Student: The target is the ribonuclease P protein component from Fastidiosibacteraceae, possibly one domain of it.
Target sequence: MLRNTLAKENILRGNEISAAFDHIFHKIYTPHFSFLIAEKSDEIPAVGVIIAKKKVKSAVKRNLCRRLIKESFRRHKHLFVGKAVVAIATKSAKSAQKGELWQSLEQFISASEVL
Starting antibody, heavy and light variable domains: VH: QVQLVQSGAEVKKPGASVKVSCKASGYTYPYLDFSWVRQAPGQGLEWMGVIDYLGNPQYAQKLQGRVTMTTDTSTSTAYMELRSLRSDDTAVYYCAREYYLAFDVWGQGTTVTVSS VL: DIQMTQSPSSLSASVGDRVTITCRASEDIYRLVSWYQQKPGKAPKLLIYAADKLQTGVPSRFSGSGSGTDFTLTISSLQPEDFATYYCQQEFDYYTFGQGTKLEIK

The predicted pose of the binder on its target:
Amino acid sequence: MLRNTLAKENILRGNEISAAFDHIFHKIYTPHFSFLIAEKSDEIPAVGVIIAKKKVKSAVKRNLCRRLIKESFRRHKHLFVGKAVVAIATKSAKSAQKGELWQSLEQFISASEVL
Amino acid sequence: QVQLVQSGAEVKKPGASVKVSCKASGYTYPYLDFSWVRQAPGQGLEWMGVIDYLGNPQYAQKLQGRVTMTTDTSTSTAYMELRSLRSDDTAVYYCAREYYLAFDVWGQGTTVTVSS
Amino acid sequence: DIQMTQSPSSLSASVGDRVTITCRASEDIYRLVSWYQQKPGKAPKLLIYAADKLQTGVPSRFSGSGSGTDFTLTISSLQPEDFATYYCQQEFDYYTFGQGTKLEIK
């Protein structure tokens, strides 16, 4: 069942993020995040998050961004079967409010629905 | 094969606006994002922004507030409008599409000259 | 913005020479670099994407390497038609081009 959970297998770790870059076929742009979409050899949807400390200095804000990205992915895992998603915060994320971050995630999901 | 054909050269005065078009043809791929890149005389390439296949734009920070990118999906045409023109906006303006994150197809370029 | 610094800014070389152009990113961009060739009056032409992948139709004398912050474009045996300006581009956080390297053939 692909709903309502983010298991360990649904989270990309450092080396898995690097490996995903070899198979990226699409990029989705939003105001506060960029999303790199890669093909996977298995069907397990997975998400990784890159937030540079230089772009988002507040640890509280970085944790908020990670939580919102993972929550959006968790709700919509069915869109990413066989795919890895690498989310990268832009510098505008440092000053964005929760609602604005969520609007970017809604754009991400809308763009993903037509893939 | 995808081809990008741009509108013709423009001569403008400072303070005016310019709108450049980019028409895609030979398109069989369902998703086409348009990036805009400019090059001032004797200078390097500068990315201006992108408009995605859903019509959502993202702009380079330097140009925020002065640029608008739109699409007309019925004609497979992207538009870039740059407002409040200055002499340092004189450049060749390119549209380009993405292939594995790089720009593999470019328009022929549109020269915009801003002179007083 | 991620800055991309190319070196050298210009160079002259002879036909048959091995030419190396470098590009340094201001932060870790993994392997998300492309290289372009631009001849006067023409749009840029993609040579290399994802740091080391050769674009279709590009001669095999062109190659790319690197990861993290340091990237290299190599032309193994320079040909007369390789006179051009070369640009690197990061694609990790939107796009930034290097300032260019002008290659002149002696």
The structures and the judgements of binding alike are computed by a model, and none of them is measured. Counting residues straight along each chain, the first variant pairs two light-chain substitutions, E27K and Y95F. What do the old residues do?

Tutor: Light E27 only grazes the target's A52 and K55. Light Y95 does more, lying against the target's Y29 and hydrogen-bonding to it. With both substitutions in place, the antibody is much less likely to bind, by the model, so the starting design remains the current lead. The model can't place the variant reliably, so there are no new contacts to read. Two plausible costs are a positive charge brought near the target's K55 and the loss of the tyrosine hydroxyl, but the pair can't be split.

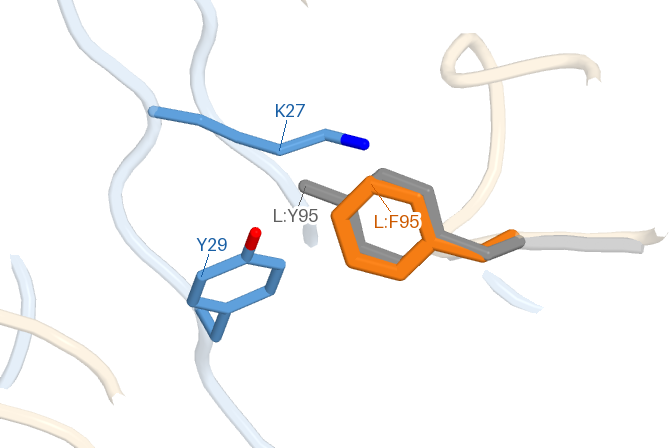
Light Y95F laid onto the earlier design's pose, with the old side chain gray, the new one orange and the target's K27 and Y29 blue. Here and below, any dashes link polar atoms that lie close in one sampled model; the description keeps to bonds found in a majority of the models.

Student: Next is heavy Y31L. Does Y31 matter much at the start?

Tutor: It makes only marginal contact with the target's V114 and L115. By the model, the variant is about as likely to bind as the current lead, which stays in place. Heavy L31 does settle against both V114 and L115, two greasy residues that suit leucine. That extra contact seems to bring no overall benefit, and the contacts don't show why.

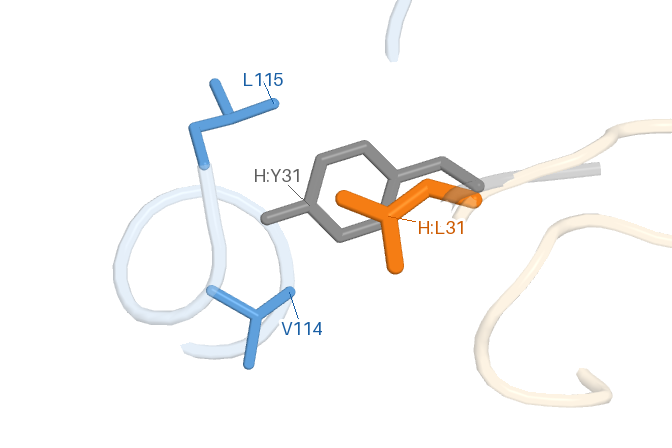
Heavy Y31L beside the target's V114 and L115.

Student: Now light D93L. The aspartate has a salt bridge with the target's K55, and the substitution removes it.

Tutor: It does, yet the variant is more likely to bind, by the model, and becomes the current lead. Light L93 still lies along K55 and now also touches the target's I88 and T90. Meanwhile light E27 forms a salt bridge with K55. A likely reading is that leucine suits the greasy surface near I88, while E27 takes over the pairing with the lysine.

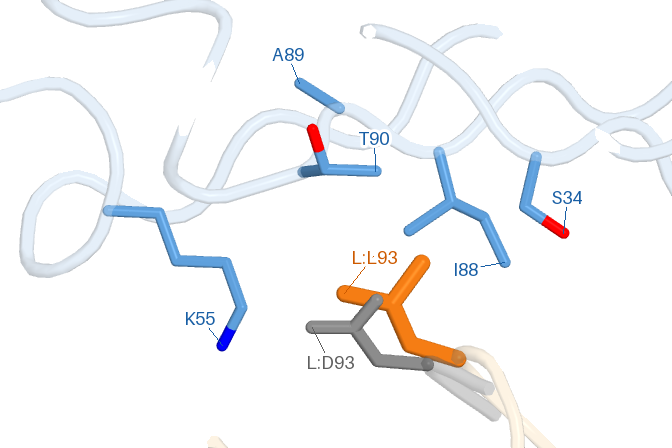
Light D93L with the target's S34, K55, I88, A89 and T90.

Student: So D93L is carried forward. On top of it comes light Y30L, where the tyrosine rests on the target's F21 and I50.

Tutor: The model makes this variant less likely to bind than the current lead, so Y30 stays. Light L30 keeps its contact with F21 but loses the one with I50. Leucine is smaller and has no aromatic ring, which probably leaves this patch less well covered.

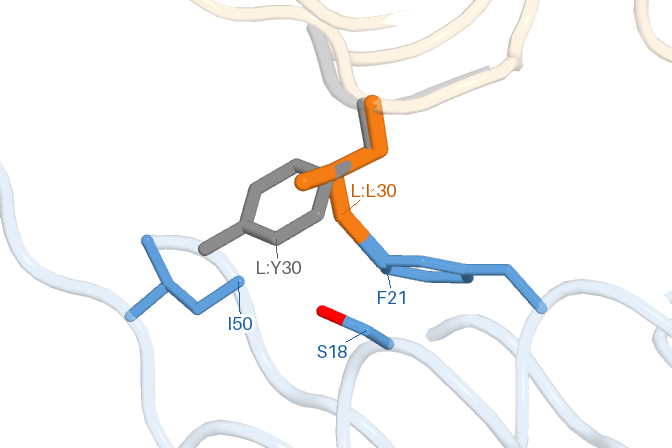
Light Y30L with the target's S18, F21 and I50.

Student: The next variant has two substitutions, heavy Y31T and light Y94G. What are those tyrosines touching in the current lead?

Tutor: Heavy Y31 now lies against the target's V114, and light Y94 against the target's Y29 and T90. Together the two substitutions give an antibody that is more likely to bind, by the model, and it becomes the current lead. Heavy T31 keeps the V114 contact. Light G94 forms a hydrogen bond through its own backbone to the target's K27, and light Y95 now packs against K27 too.

There are losses as well. Heavy V50, heavy E98 and light Y95 all give up contacts with the target's Y29. Perhaps the small glycine lets the light chain sit closer to K27, but neither substitution is tested alone, so the credit can't be divided.

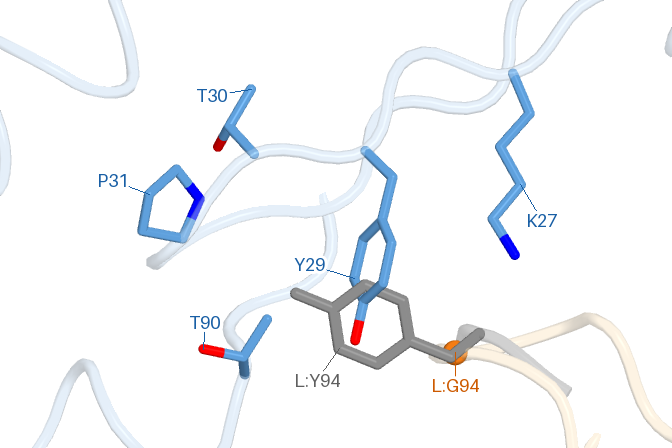
Light Y94G with the target's K27, Y29, T30, P31 and T90.

Student: Both are kept, then. Next is light F92H, where the phenylalanine sits among the target's F21, I50 and I88.

Tutor: With histidine there, the antibody is much less likely to bind, by the model, and the current lead is unchanged. No reliable placement comes out, so the new contacts are unknown. Histidine is more polar than phenylalanine, which probably suits it poorly to such greasy surroundings.

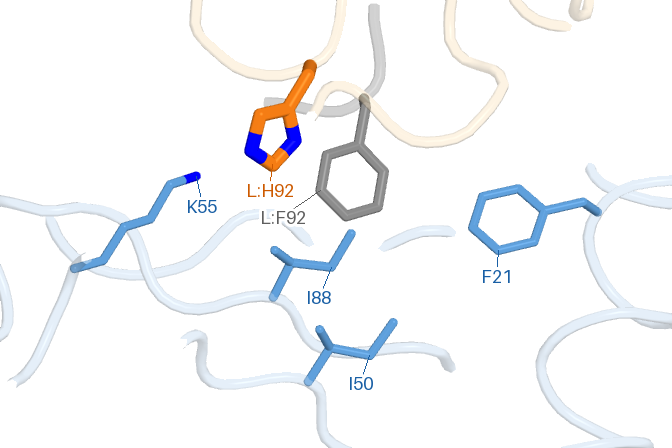
Light F92H with the target's F21, I50, K55 and I88.

Student: Then heavy L101N. L101 touches the target's I24, H26 and K27.

Tutor: This one is less likely to bind than the current lead, by the model, and is dropped. Heavy N101 holds on to I24 only. Elsewhere, light G94 and light Y95 lose their contacts with K27, and heavy T31 loses V114. Some contacts appear in exchange: heavy V50 and heavy E98 regain the target's Y29, and light K53 reaches the target's D22. Asparagine's polar side chain is probably a weaker partner for the greasy I24.

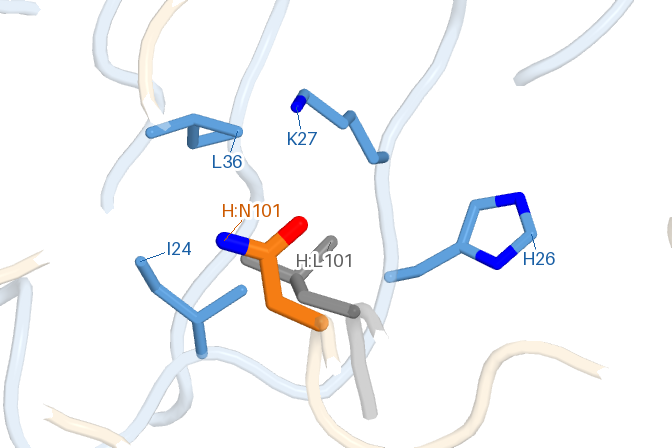
Heavy L101N with the target's I24, H26, K27 and L36.

Student: What about heavy Y53L? Both are sizeable side chains.

Tutor: Heavy Y53 packs against the target's A111 and V114, and its side chain hydrogen-bonds to the backbone of A111. By the model, replacing it with leucine makes binding less likely, so the current lead holds. Heavy L53 just grazes V114, and heavy T31 loses its own V114 contact. Leucine has no hydroxyl, so it can't make the hydrogen bond, and that may be much of the cost.

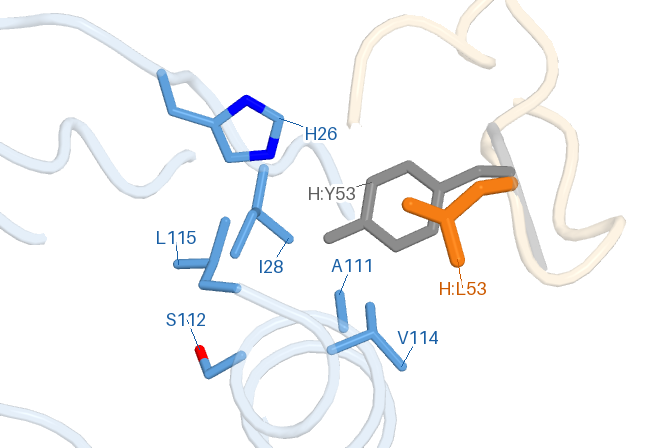
Heavy Y53L with the target's H26, I28, A111, S112, V114 and L115.

Student: The next variant combines heavy Q58E with heavy L101N.

Tutor: In the current lead, heavy Q58 touches the target's Y29, T30 and P31, and heavy L101 touches I24, H26 and K27 as before. The double variant is much less likely to bind, by the model, and isn't kept. It has no dependable pose, so its contacts can't be described. L101N alone is already predicted to hurt, though less severely. Q58E may add harm of its own by bringing in a negative charge, but it isn't tested separately.

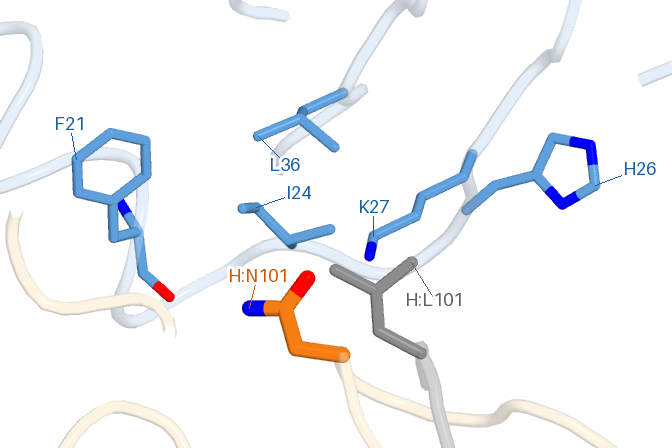
Heavy L101N, from the variant that also carries heavy Q58E, with the target's F21, I24, H26, K27 and L36.

Student: Heavy L101 comes up again, this time as L101V, so a shorter side chain faces I24, H26 and K27.

Tutor: By the model, this variant and the current lead are about equally likely to bind, and the lead stays. Heavy V101 touches only I24, while light L32 picks up the target's L36. Compare asparagine, which also keeps only I24 but is predicted to do worse. That suggests a greasy side chain matters here more than the number of residues touched.

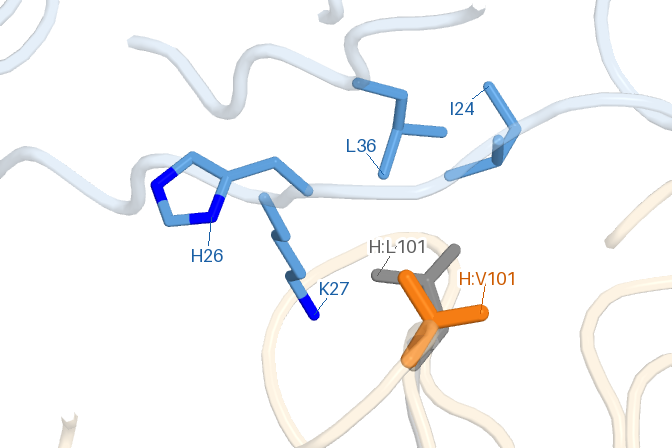
Heavy L101V with the target's I24, H26, K27 and L36.

Student: And heavy Y53R? That puts a charge where the tyrosine touches A111 and V114 and bonds to the A111 backbone.

Tutor: There is no real change in how likely the antibody is to bind, by the model, so the current lead keeps its place. Heavy R53 packs against V114 but loses the A111 contacts, and heavy T31 loses V114. Nearby, heavy L54 gains V114, heavy L101 gains the target's F25 and light L32 gains L36. Arginine is long enough to keep a hold on V114, and those gains may offset the missing hydrogen bond.

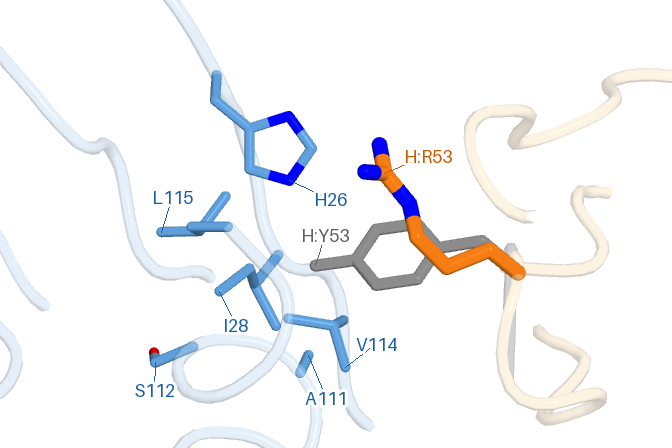
Heavy Y53R with the target's H26, I28, A111, S112, V114 and L115.

Student: Back to heavy L101, now with the larger L101Y. The leucine's neighbours are still I24, H26 and K27?

Tutor: Yes, the same three. The tyrosine variant is less likely to bind than the current lead, by the model, and is set aside. Heavy Y101 keeps I24 and K27 but loses H26, and light L93 loses its contact with the target's K55. Tyrosine's extra bulk may fit less comfortably here.

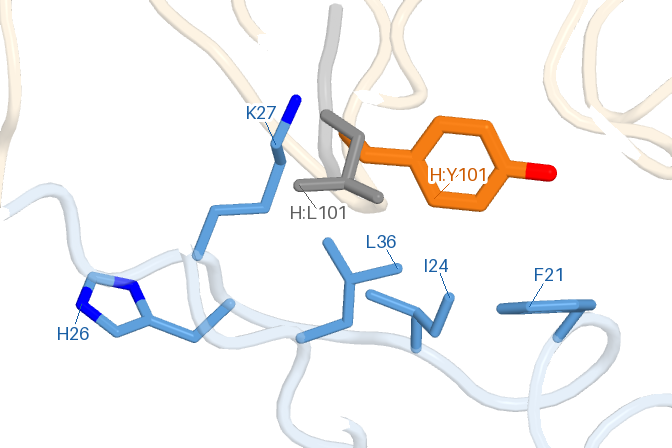
Heavy L101Y with the target's F21, I24, H26, K27 and L36.

Student: Next is light G94P, at the glycine whose backbone hydrogen-bonds to the target's K27.

Tutor: The model rates this variant much less likely to bind, and the lead doesn't change. Light P94 has no lasting contact with the target, and heavy Q58 loses Y29, T30 and P31. New contacts do form: heavy E98 makes a salt bridge with K27, light L32 meets L36 and light K53 meets D22. They don't appear to compensate. Proline's ring stiffens the backbone, which probably prevents the arrangement that glycine allows.

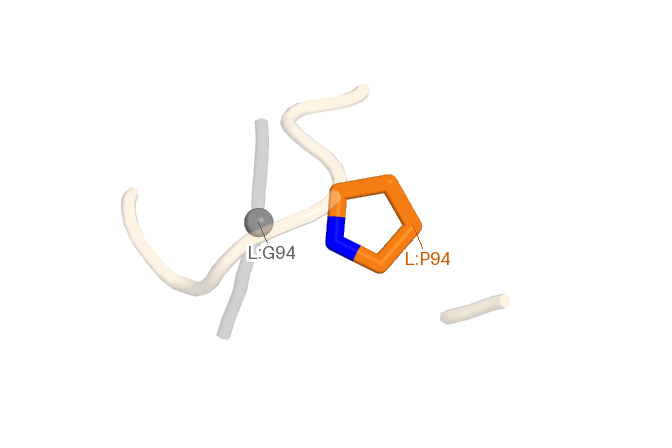
Light G94P, with the old binder laid onto the new pose and no target residue close enough to be drawn.

Student: Heavy L101D puts a negative charge beside I24 and H26, but also beside the positive K27. Could that help?

Tutor: Not according to the model, which finds the variant much less likely to bind. The current lead stands. The pose is too uncertain to show what heavy D101 touches. A charged side chain is probably costly beside the greasy I24, and K27 nearby doesn't seem to make up for it.

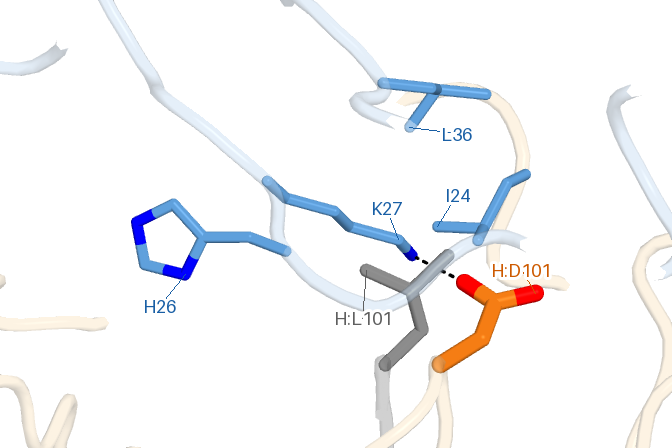
Heavy L101D with the target's I24, H26, K27 and L36.

Student: Now heavy D33Q. What does D33 do in the current lead?

Tutor: Very little: it comes only marginally close to the target's K27. With glutamine, the antibody is more likely to bind, by the model, and this variant becomes the current lead. The side chain of heavy Q33 hydrogen-bonds to the backbone of K27. Glutamine is longer than aspartate and uncharged, which may be what lets it make that bond.

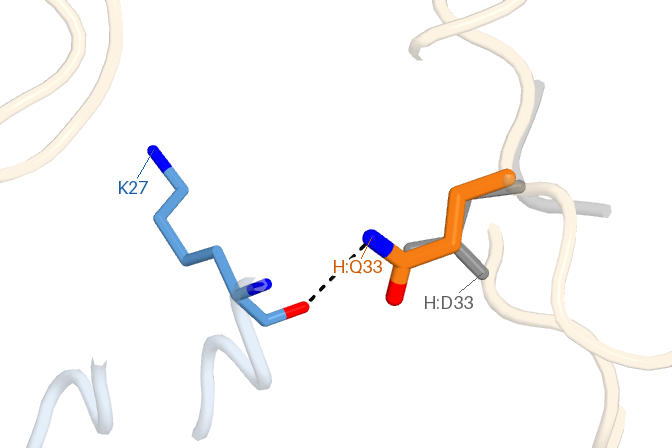
Heavy D33Q with the target's K27.

Student: With every variant now judged, which design comes out on top?

Tutor: The one that has just taken the lead, carrying heavy Y31T and D33Q and light D93L and Y94G. By the model, it is much more likely to bind than the starting antibody.
Final design: VH: QVQLVQSGAEVKKPGASVKVSCKASGYTYPTLQFSWVRQAPGQGLEWMGVIDYLGNPQYAQKLQGRVTMTTDTSTSTAYMELRSLRSDDTAVYYCAREYYLAFDVWGQGTTVTVSS VL: DIQMTQSPSSLSASVGDRVTITCRASEDIYRLVSWYQQKPGKAPKLLIYAADKLQTGVPSRFSGSGSGTDFTLTISSLQPEDFATYYCQQEFLGYTFGQGTKLEIK

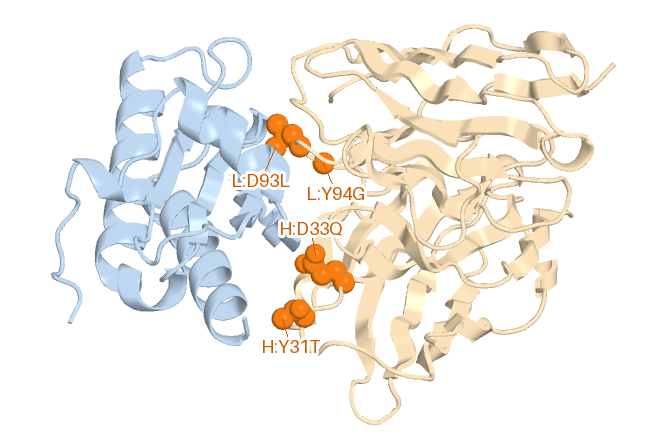
The whole final complex, with the target pale blue, the binder pale orange and the side chains that differ from the start as orange spheres.

Student: What does this target want from a binder, then?

Tutor: The predictions favor a light chain that puts aromatic side chains on the greasy patch formed by the target's F21, I50 and I88. Phenylalanine at light 92 and tyrosine at light 30 do this, and the histidine and leucine tried there are predicted to hurt. Leucine at light 93 suits the neighbouring I88 and T90.

Around the target's K27, they favor glycine at light 94, with its backbone hydrogen bond, and glutamine at heavy 33. Proline at light 94 is one to avoid. The gain from glycine itself is less certain, because it arrives together with heavy Y31T.

Heavy 101 wants a greasy side chain of modest size. Leucine and valine are predicted to be about equal, tyrosine and asparagine worse, and aspartate much worse. At heavy 53, facing A111 and V114, tyrosine and arginine both serve, while leucine falls short.

As for charge, light E27 pairs with the target's K54 and K55, and light R31 with D22. Keeping both seems sensible, though E27 is changed only alongside Y95, and R31 is never changed.